The binder covers a largely hydrophobic stretch of β-strands and adjoining loops on sugar fermentation stimulation protein A from Ruminococcus sp. All structures and outcomes here come from comparing computed models, not from measurement.

Target sequence: MFENIKIIKTEQKYKNSRFDFYLEADDKKIFVEVKGVTLEEDGIVMFPDAPTERGLKHLNELSLCIDEGYEAYVFFIVQMNDVKYFTSNVKTHKEFAEALIKARQKGVNIIALDCDVKEDSITAMNFVEIKL

Starting binder, 76 residues: SSSIITLALLAAAKALEYSDDSKFFKKLSKKFAKLYKEALKIYPEKKDEFKKVIETIAKKTKNPELKKFLEELLKQ

In silico complex, binder last:
Amino acid sequence: MFENIKIIKTEQKYKNSRFDFYLEADDKKIFVEVKGVTLEEDGIVMFPDAPTERGLKHLNELSLCIDEGYEAYVFFIVQMNDVKYFTSNVKTHKEFAEALIKARQKGVNIIALDCDVKEDSITAMNFVEIKL
Amino acid sequence: SSSIITLALLAAAKALEYSDDSKFFKKLSKKFAKLYKEALKIYPEKKDEFKKVIETIAKKTKNPELKKFLEELLKQ
């Protein structure tokens, strides 16, 4: 993690992608991508809800930025309550699921948060378990 | 740490920006405001940083409802 943010930019271009945020903090350069998660089956939430070639391209380019010394985050914002865990939708888009595993292995930070309110947390958002 | 709160605020703001569901927007905006206020209590030394997050998004967003919400939050 990092402590002192000096720069925050939105809609930041990198190669052939435009990421939601770019930060400079301490001596680090950071890209952040955010995905909404609306697909749920029996408490298991999944992304994507349909094949997403754009999402796949962005994820692959986000992985490439690691090689250039950037840090990268993908946030999944889970839009429902009482969620057991988040996983990739292998049935719908196998290539995205494989790319997500490879991105995490390469050092992309993958985080899932729900929108539930917690009174006793450092954050008001809860971490959702990720099973890939 | 305060960095995960900053990232959570950014991520929540992005989700609000693209929301077309008014019930979801209302729910997430309440959670956003609560997170921001708790961040100010827990990390008062980071007050300017958290305000900068809000200001940056409010300045750049093309969503008028989000812009109004964030501007009102900054006044508190």

Binder helix 1 lies across target Phe21, Leu23, Val34 and Phe75. Helix 2 follows the target loop from Cys115 to Ile122, and helix 3 meets target Ile5 and Ile8. Each trial makes substitutions in the running best, initially the starting binder.

Trial 1 combines A11Y and F24W. Ala11 in helix 1 touches target Val34, Phe75 and Ile77, and Phe24 in helix 2 touches target Gln79 and Cys115. With this pair, predicted binding gets far worse. No reliable arrangement emerges, perhaps because tyrosine cannot fit where alanine sits.

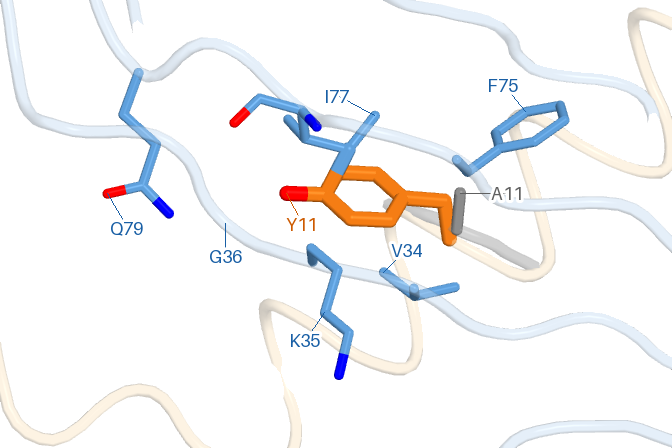
A11Y near target Val34, Phe75 and Ile77, with the old side chain gray, the new one orange and target residues blue. These views use one predicted model apiece and draw its polar contacts as dashes; only those that persist from model to model count as bonds in the text.

Trial 2 makes T6M, L7Q and K31I. Thr6 touches target Ile5, Leu7 nestles among target Phe2, Tyr73 and Phe75, and Lys31 forms a salt bridge with target Asp114. The variant is predicted to bind far worse. Its placement is uncertain; burying polar glutamine and losing the salt bridge are both plausible costs.

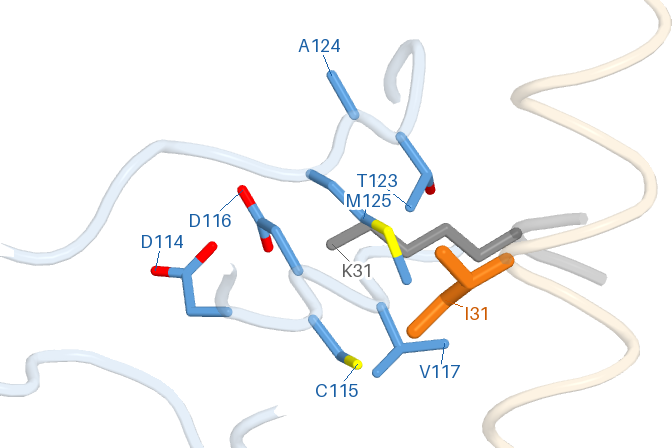
K31I beside target Asp114, Cys115 and Asp116.

Trial 3 pairs I42W with K52Q. Ile42 rests on target Ile122, and Lys52 hydrogen-bonds to the backbone of target Lys6. Introduced into this binder, the pair is neutral for predicted binding. Both new residues only graze the target, a loss possibly offset by Leu35 meeting target Met125.

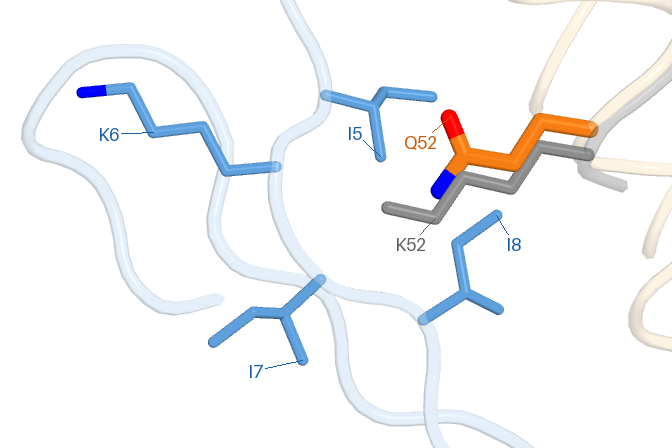
K52Q near target Ile5, Lys6 and Ile8.

Trial 4 makes I4V and L7I in helix 1, where Ile4 touches target Met1 and Phe127 and Leu7 occupies the target's aromatic cluster. When these are introduced, the modelled complex is much weaker. Both positions keep their partners, and Lys46 loses a hydrogen bond to target Glu3. These contacts hardly explain so large a drop.

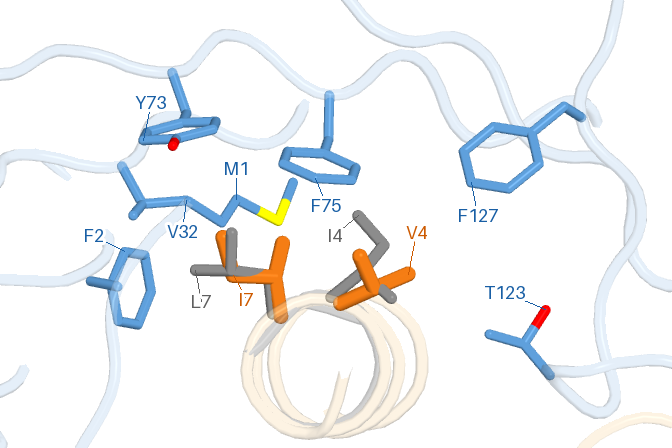
L7I and I4V among target Met1, Phe2, Tyr73, Phe75 and Phe127.

Trial 5 introduces L10W and T56L. Leu10 lies against target Phe21 and Leu23, and Thr56 against target Ile8. In this variant, predicted recognition is far poorer than in the running best. The binder finds no dependable position, possibly because tryptophan overfills the space beneath helix 1.

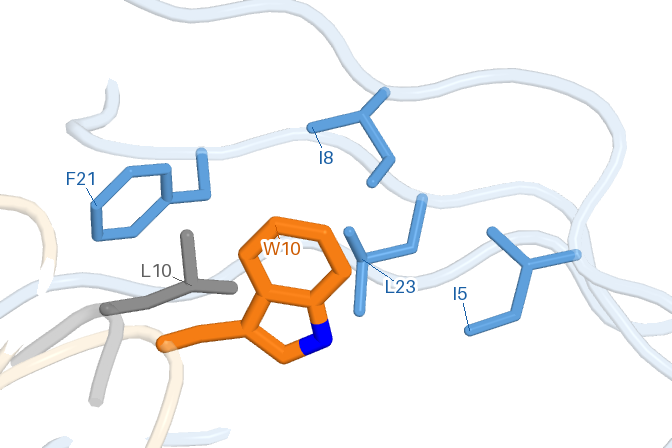
L10W near target Phe21 and Leu23.

Trial 6 combines I4H, beside target Met1 and Phe127, with A8L, where alanine scarcely reaches target Leu113 and Met125. Here, predicted binding stays about where it was. Leu8 gains contact with target Leu113 while His4 retains only target Met1, and other contacts lapse, so gains and losses may cancel.

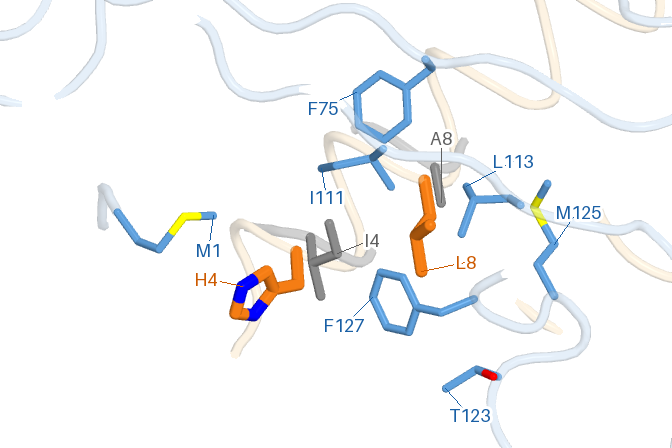
I4H and A8L near target Met1, Leu113 and Phe127.

Trial 7 makes K46T and K52A. Lys46, in a binder loop, hydrogen-bonds to target Glu3 and Asn4, and Lys52 to target Lys6. The variant is predicted to bind worse. Thr46 has no lasting contact and Ala52 only brushes target Ile8, suggesting that the short side chains give up interactions without replacing them.

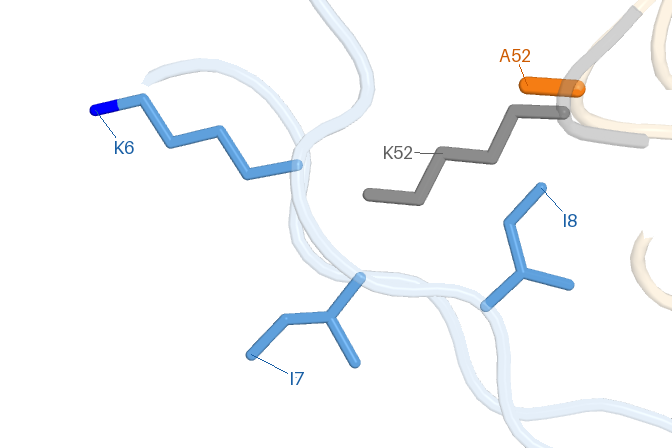
K52A beside target Lys6, Ile7 and Ile8.

Trial 8 pairs L35M with K52F. Leu35 in helix 2 skims target Ile122 to Ala124, while Lys52 bonds to the target backbone. The pair is an improvement for predicted binding and is carried forward. Met35 reaches target Leu113, Ala124 and Met125, and Phe52 covers target Ile5, Lys6 and Ile8. The added nonpolar burial probably outweighs the hydrogen bonds lost at binder positions 46 and 52.

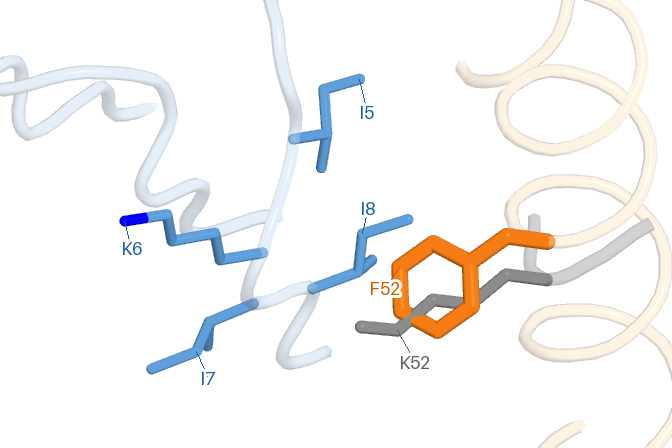
K52F beside target Ile5, Lys6 and Ile8.

Trial 9 makes A8M and E38N. Ala8 grazes target Phe75, Leu113 and Met125, and Glu38 hydrogen-bonds to the backbone of target Ala124. When both are introduced, the modelled complex is tighter, and the variant becomes the running best. Met8 spans target Leu113 and Phe127, while Asn38 bonds to the backbone of target Ile122. Filling a hydrophobic gap, relocating the hydrogen bond, or both may help.

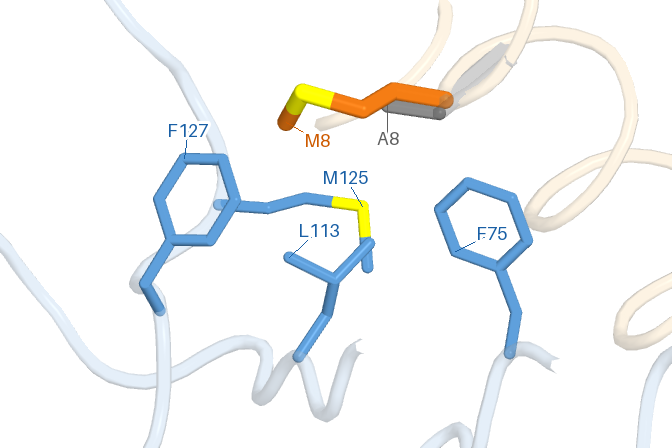
A8M among target Phe75, Leu113, Met125 and Phe127.

Trial 10 introduces I4L and T56V, at positions touching target Met1 and Ile8 respectively. Predicted recognition is about equal to that of the running best. Leu4 makes only glancing contacts, and Val56 still meets target Ile8, which suggests that the threonine hydroxyl matters little.

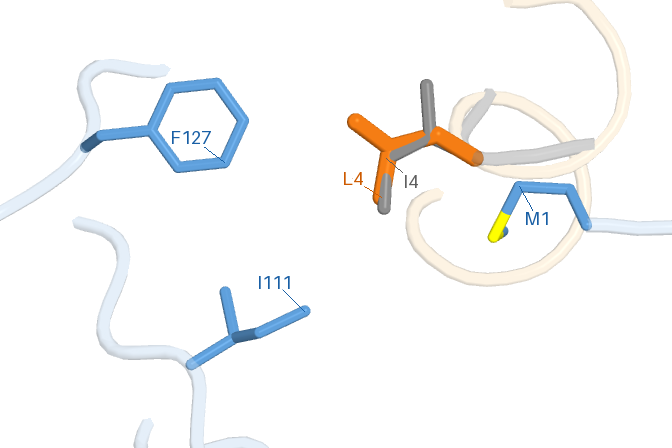
I4L near target Met1, Ile111 and Phe127.

Trial 11 combines S3G, K27Q and L28G. Ser3 touches target Met1 and Phe2, Lys27 hydrogen-bonds to target Asn81, and Leu28 rests on target Cys115 and Met125. With these three, predicted binding gets worse. Gly3 forms a backbone hydrogen bond with target Phe2, but Gln27 and Gly28 disengage, probably loosening helix 2.

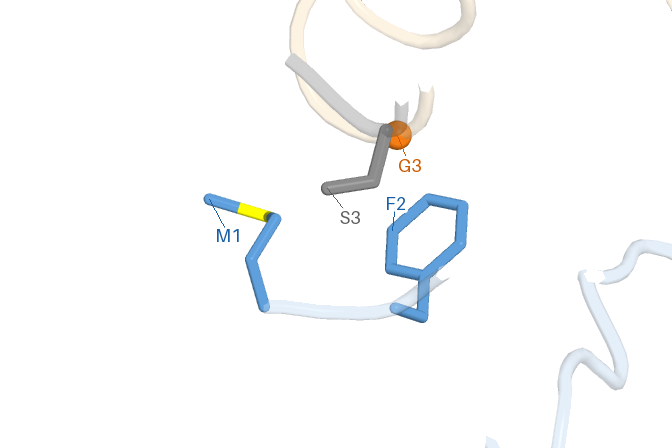
S3G beside target Met1 and Phe2.

Trial 12 makes M8L, A11Q and F24H. Met8 contacts target Leu113 and Phe127, Ala11 faces target Val34 and Phe75, and Phe24 meets target Gln79 and Cys115. The variant is expected to bind far worse. Leu8 switches to target Met125, Gln11 keeps only target Val34, and His24 loses steady contact. Reduced nonpolar packing along both helices is a likely cause.

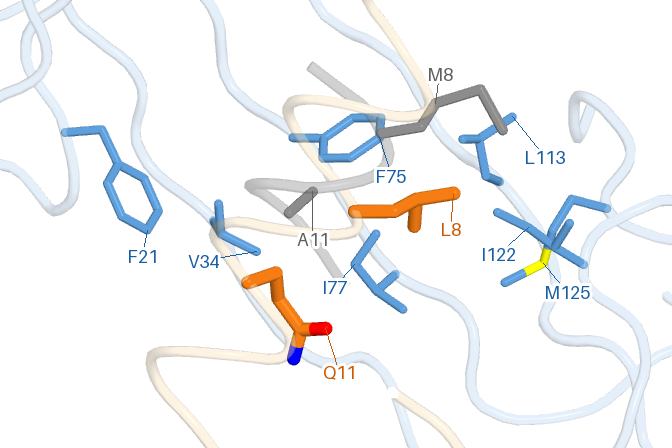
M8L and A11Q near target Val34, Phe75, Leu113 and Met125.

Trial 13 pairs S3D, next to target Met1 and Phe2, with F24H, next to target Gln79 and Cys115. Together they are a large setback for predicted binding. The binder shifts, Asp3 keeps only target Met1, and His24 just brushes target Gln79. Lys27 and Leu28 also leave target Cys115, suggesting that helix 2 loses its footing.

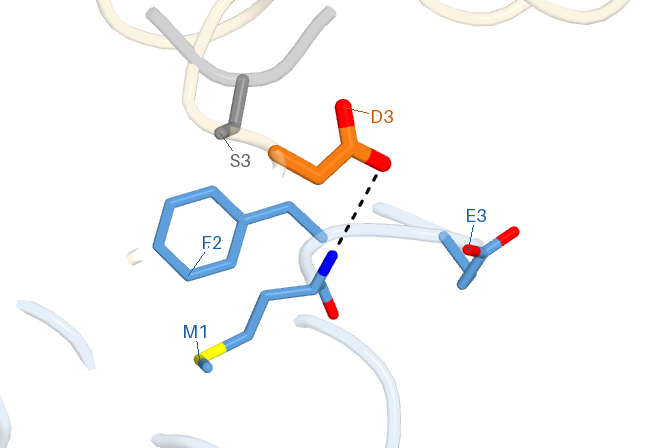
S3D near target Met1, Phe2 and Glu3, with the old binder overlaid on the new pose.

Trial 14 changes the same two contact points with S3P and F24M. When these are introduced, the computed complex is weaker. The binder again moves, leaving Pro3 faintly touching target Ala25 and Ile30 and Met24 without a stable partner. Either original residue may help hold the binder in register.

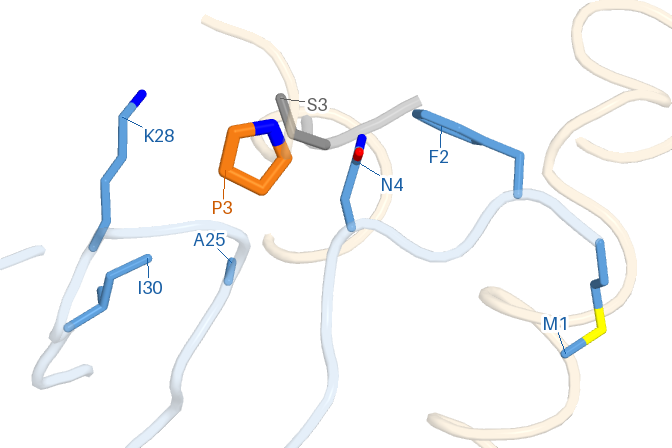
S3P with target Met1, Phe2, Ala25 and Ile30.

Trial 15 makes M8K, facing target Leu113 and Phe127, and A11S, facing target Val34 and Phe75. Predicted recognition is poorer than in the running best. Lys8 hydrogen-bonds to the backbone of target Ala124 and Met125, and Ser11 keeps alanine's partners and adds target Ile77. Burying polar groups among hydrophobic residues may cost more than these contacts return.

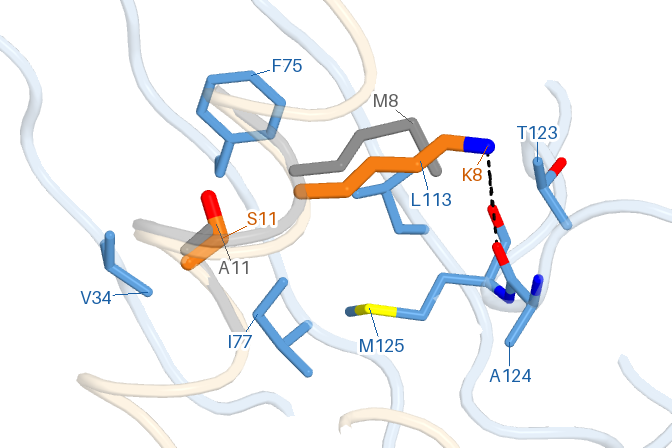
M8K and A11S near target Val34, Phe75, Ala124 and Met125.

Trial 16 combines I4L, Y18D and E49D. Ile4 touches target Met1, Tyr18 grazes target Glu11 and Asp20, and Glu49 hydrogen-bonds to the backbone of target Ile5. With this set, predicted binding gets better, and all three are kept. Leu4 meets target Phe127, Asp18 has no persistent contact, and Asp49 touches target Ile5 without the hydrogen bond. Lys14 moves its salt bridge from target Glu11 to Asp20. No single contact clearly explains the gain.

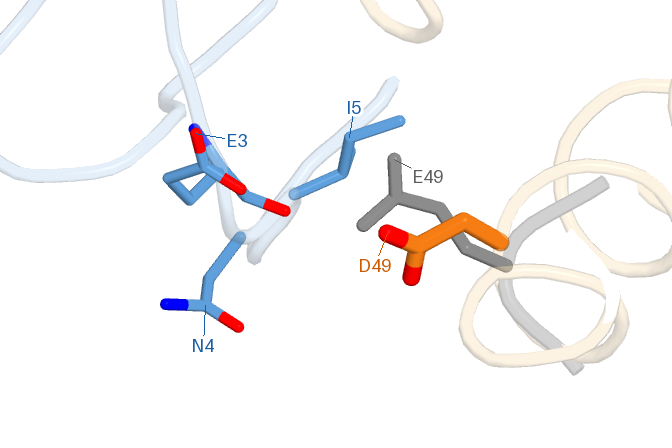
E49D beside target Glu3, Asn4 and Ile5.

Trial 17 introduces A11R, against target Val34 and Phe75, and F24Q, against target Gln79 and Cys115. The variant is predicted to bind far worse. It cannot be placed with confidence, plausibly because a long, charged side chain enters a tight nonpolar site while an aromatic contact disappears.

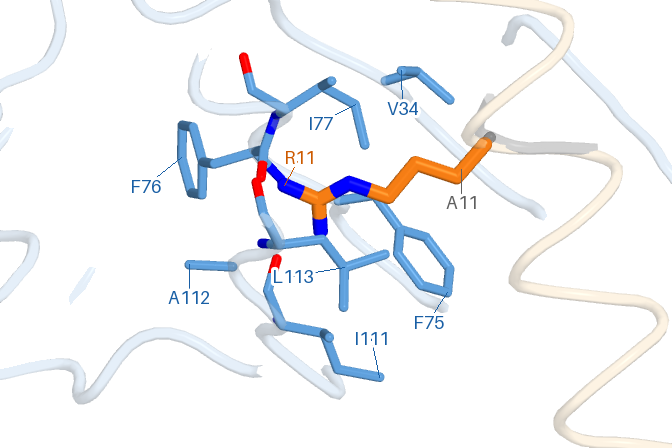
A11R near target Val34, Phe75 and Ile77, with the variant overlaid on the earlier design's pose.

The overall best design comes from trial 16 and carries I4L, A8M, Y18D, L35M, E38N, E49D and K52F. It is predicted to bind far better than the starting binder, with a confidently modelled interface.

Final sequence: SSSLITLMLLAAAKALEDSDDSKFFKKLSKKFAKMYKNALKIYPEKKDDFKFVIETIAKKTKNPELKKFLEELLKQ

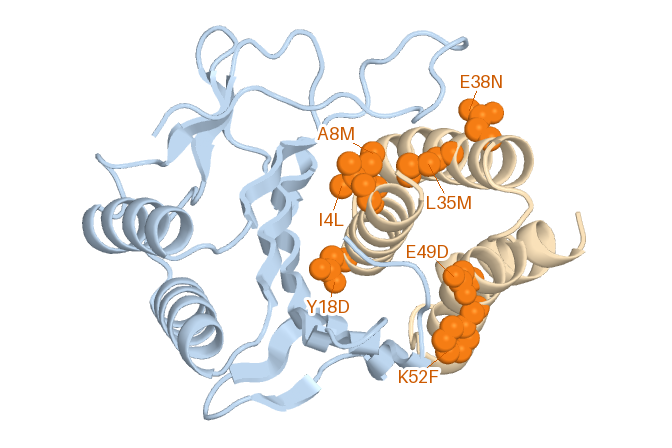
The final complex, with the target pale blue, the binder pale orange and side chains that differ from the start as orange spheres.

The predictions favor a closely fitted hydrophobic face on helix 1: Leu7 in the target's aromatic cluster, Leu10 on target Phe21 and Leu23, small Ala11 against target Val34 and Phe75, and the longer Met8 reaching target Leu113 and Phe127. On the other helices, they favor Phe24 and Leu28 around target Cys115, Met35 by target Met125, and Phe52 over target Ile5 and Ile8. Polar side chains suit the margins, where Lys14 pairs with target Asp20 and Lys27, Lys31, Asn38 and Lys46 hydrogen-bond to target loops.

Because every trial combines substitutions, preferences at single positions remain inferences. With that limit, the predictions argue against bulky or polar residues at binder position 11, glutamine or isoleucine at 7, lysine at 8, tryptophan at 10, and replacing Phe24. They favor adding nonpolar reach where a side chain falls short of the target, while preserving the shapes that already fit.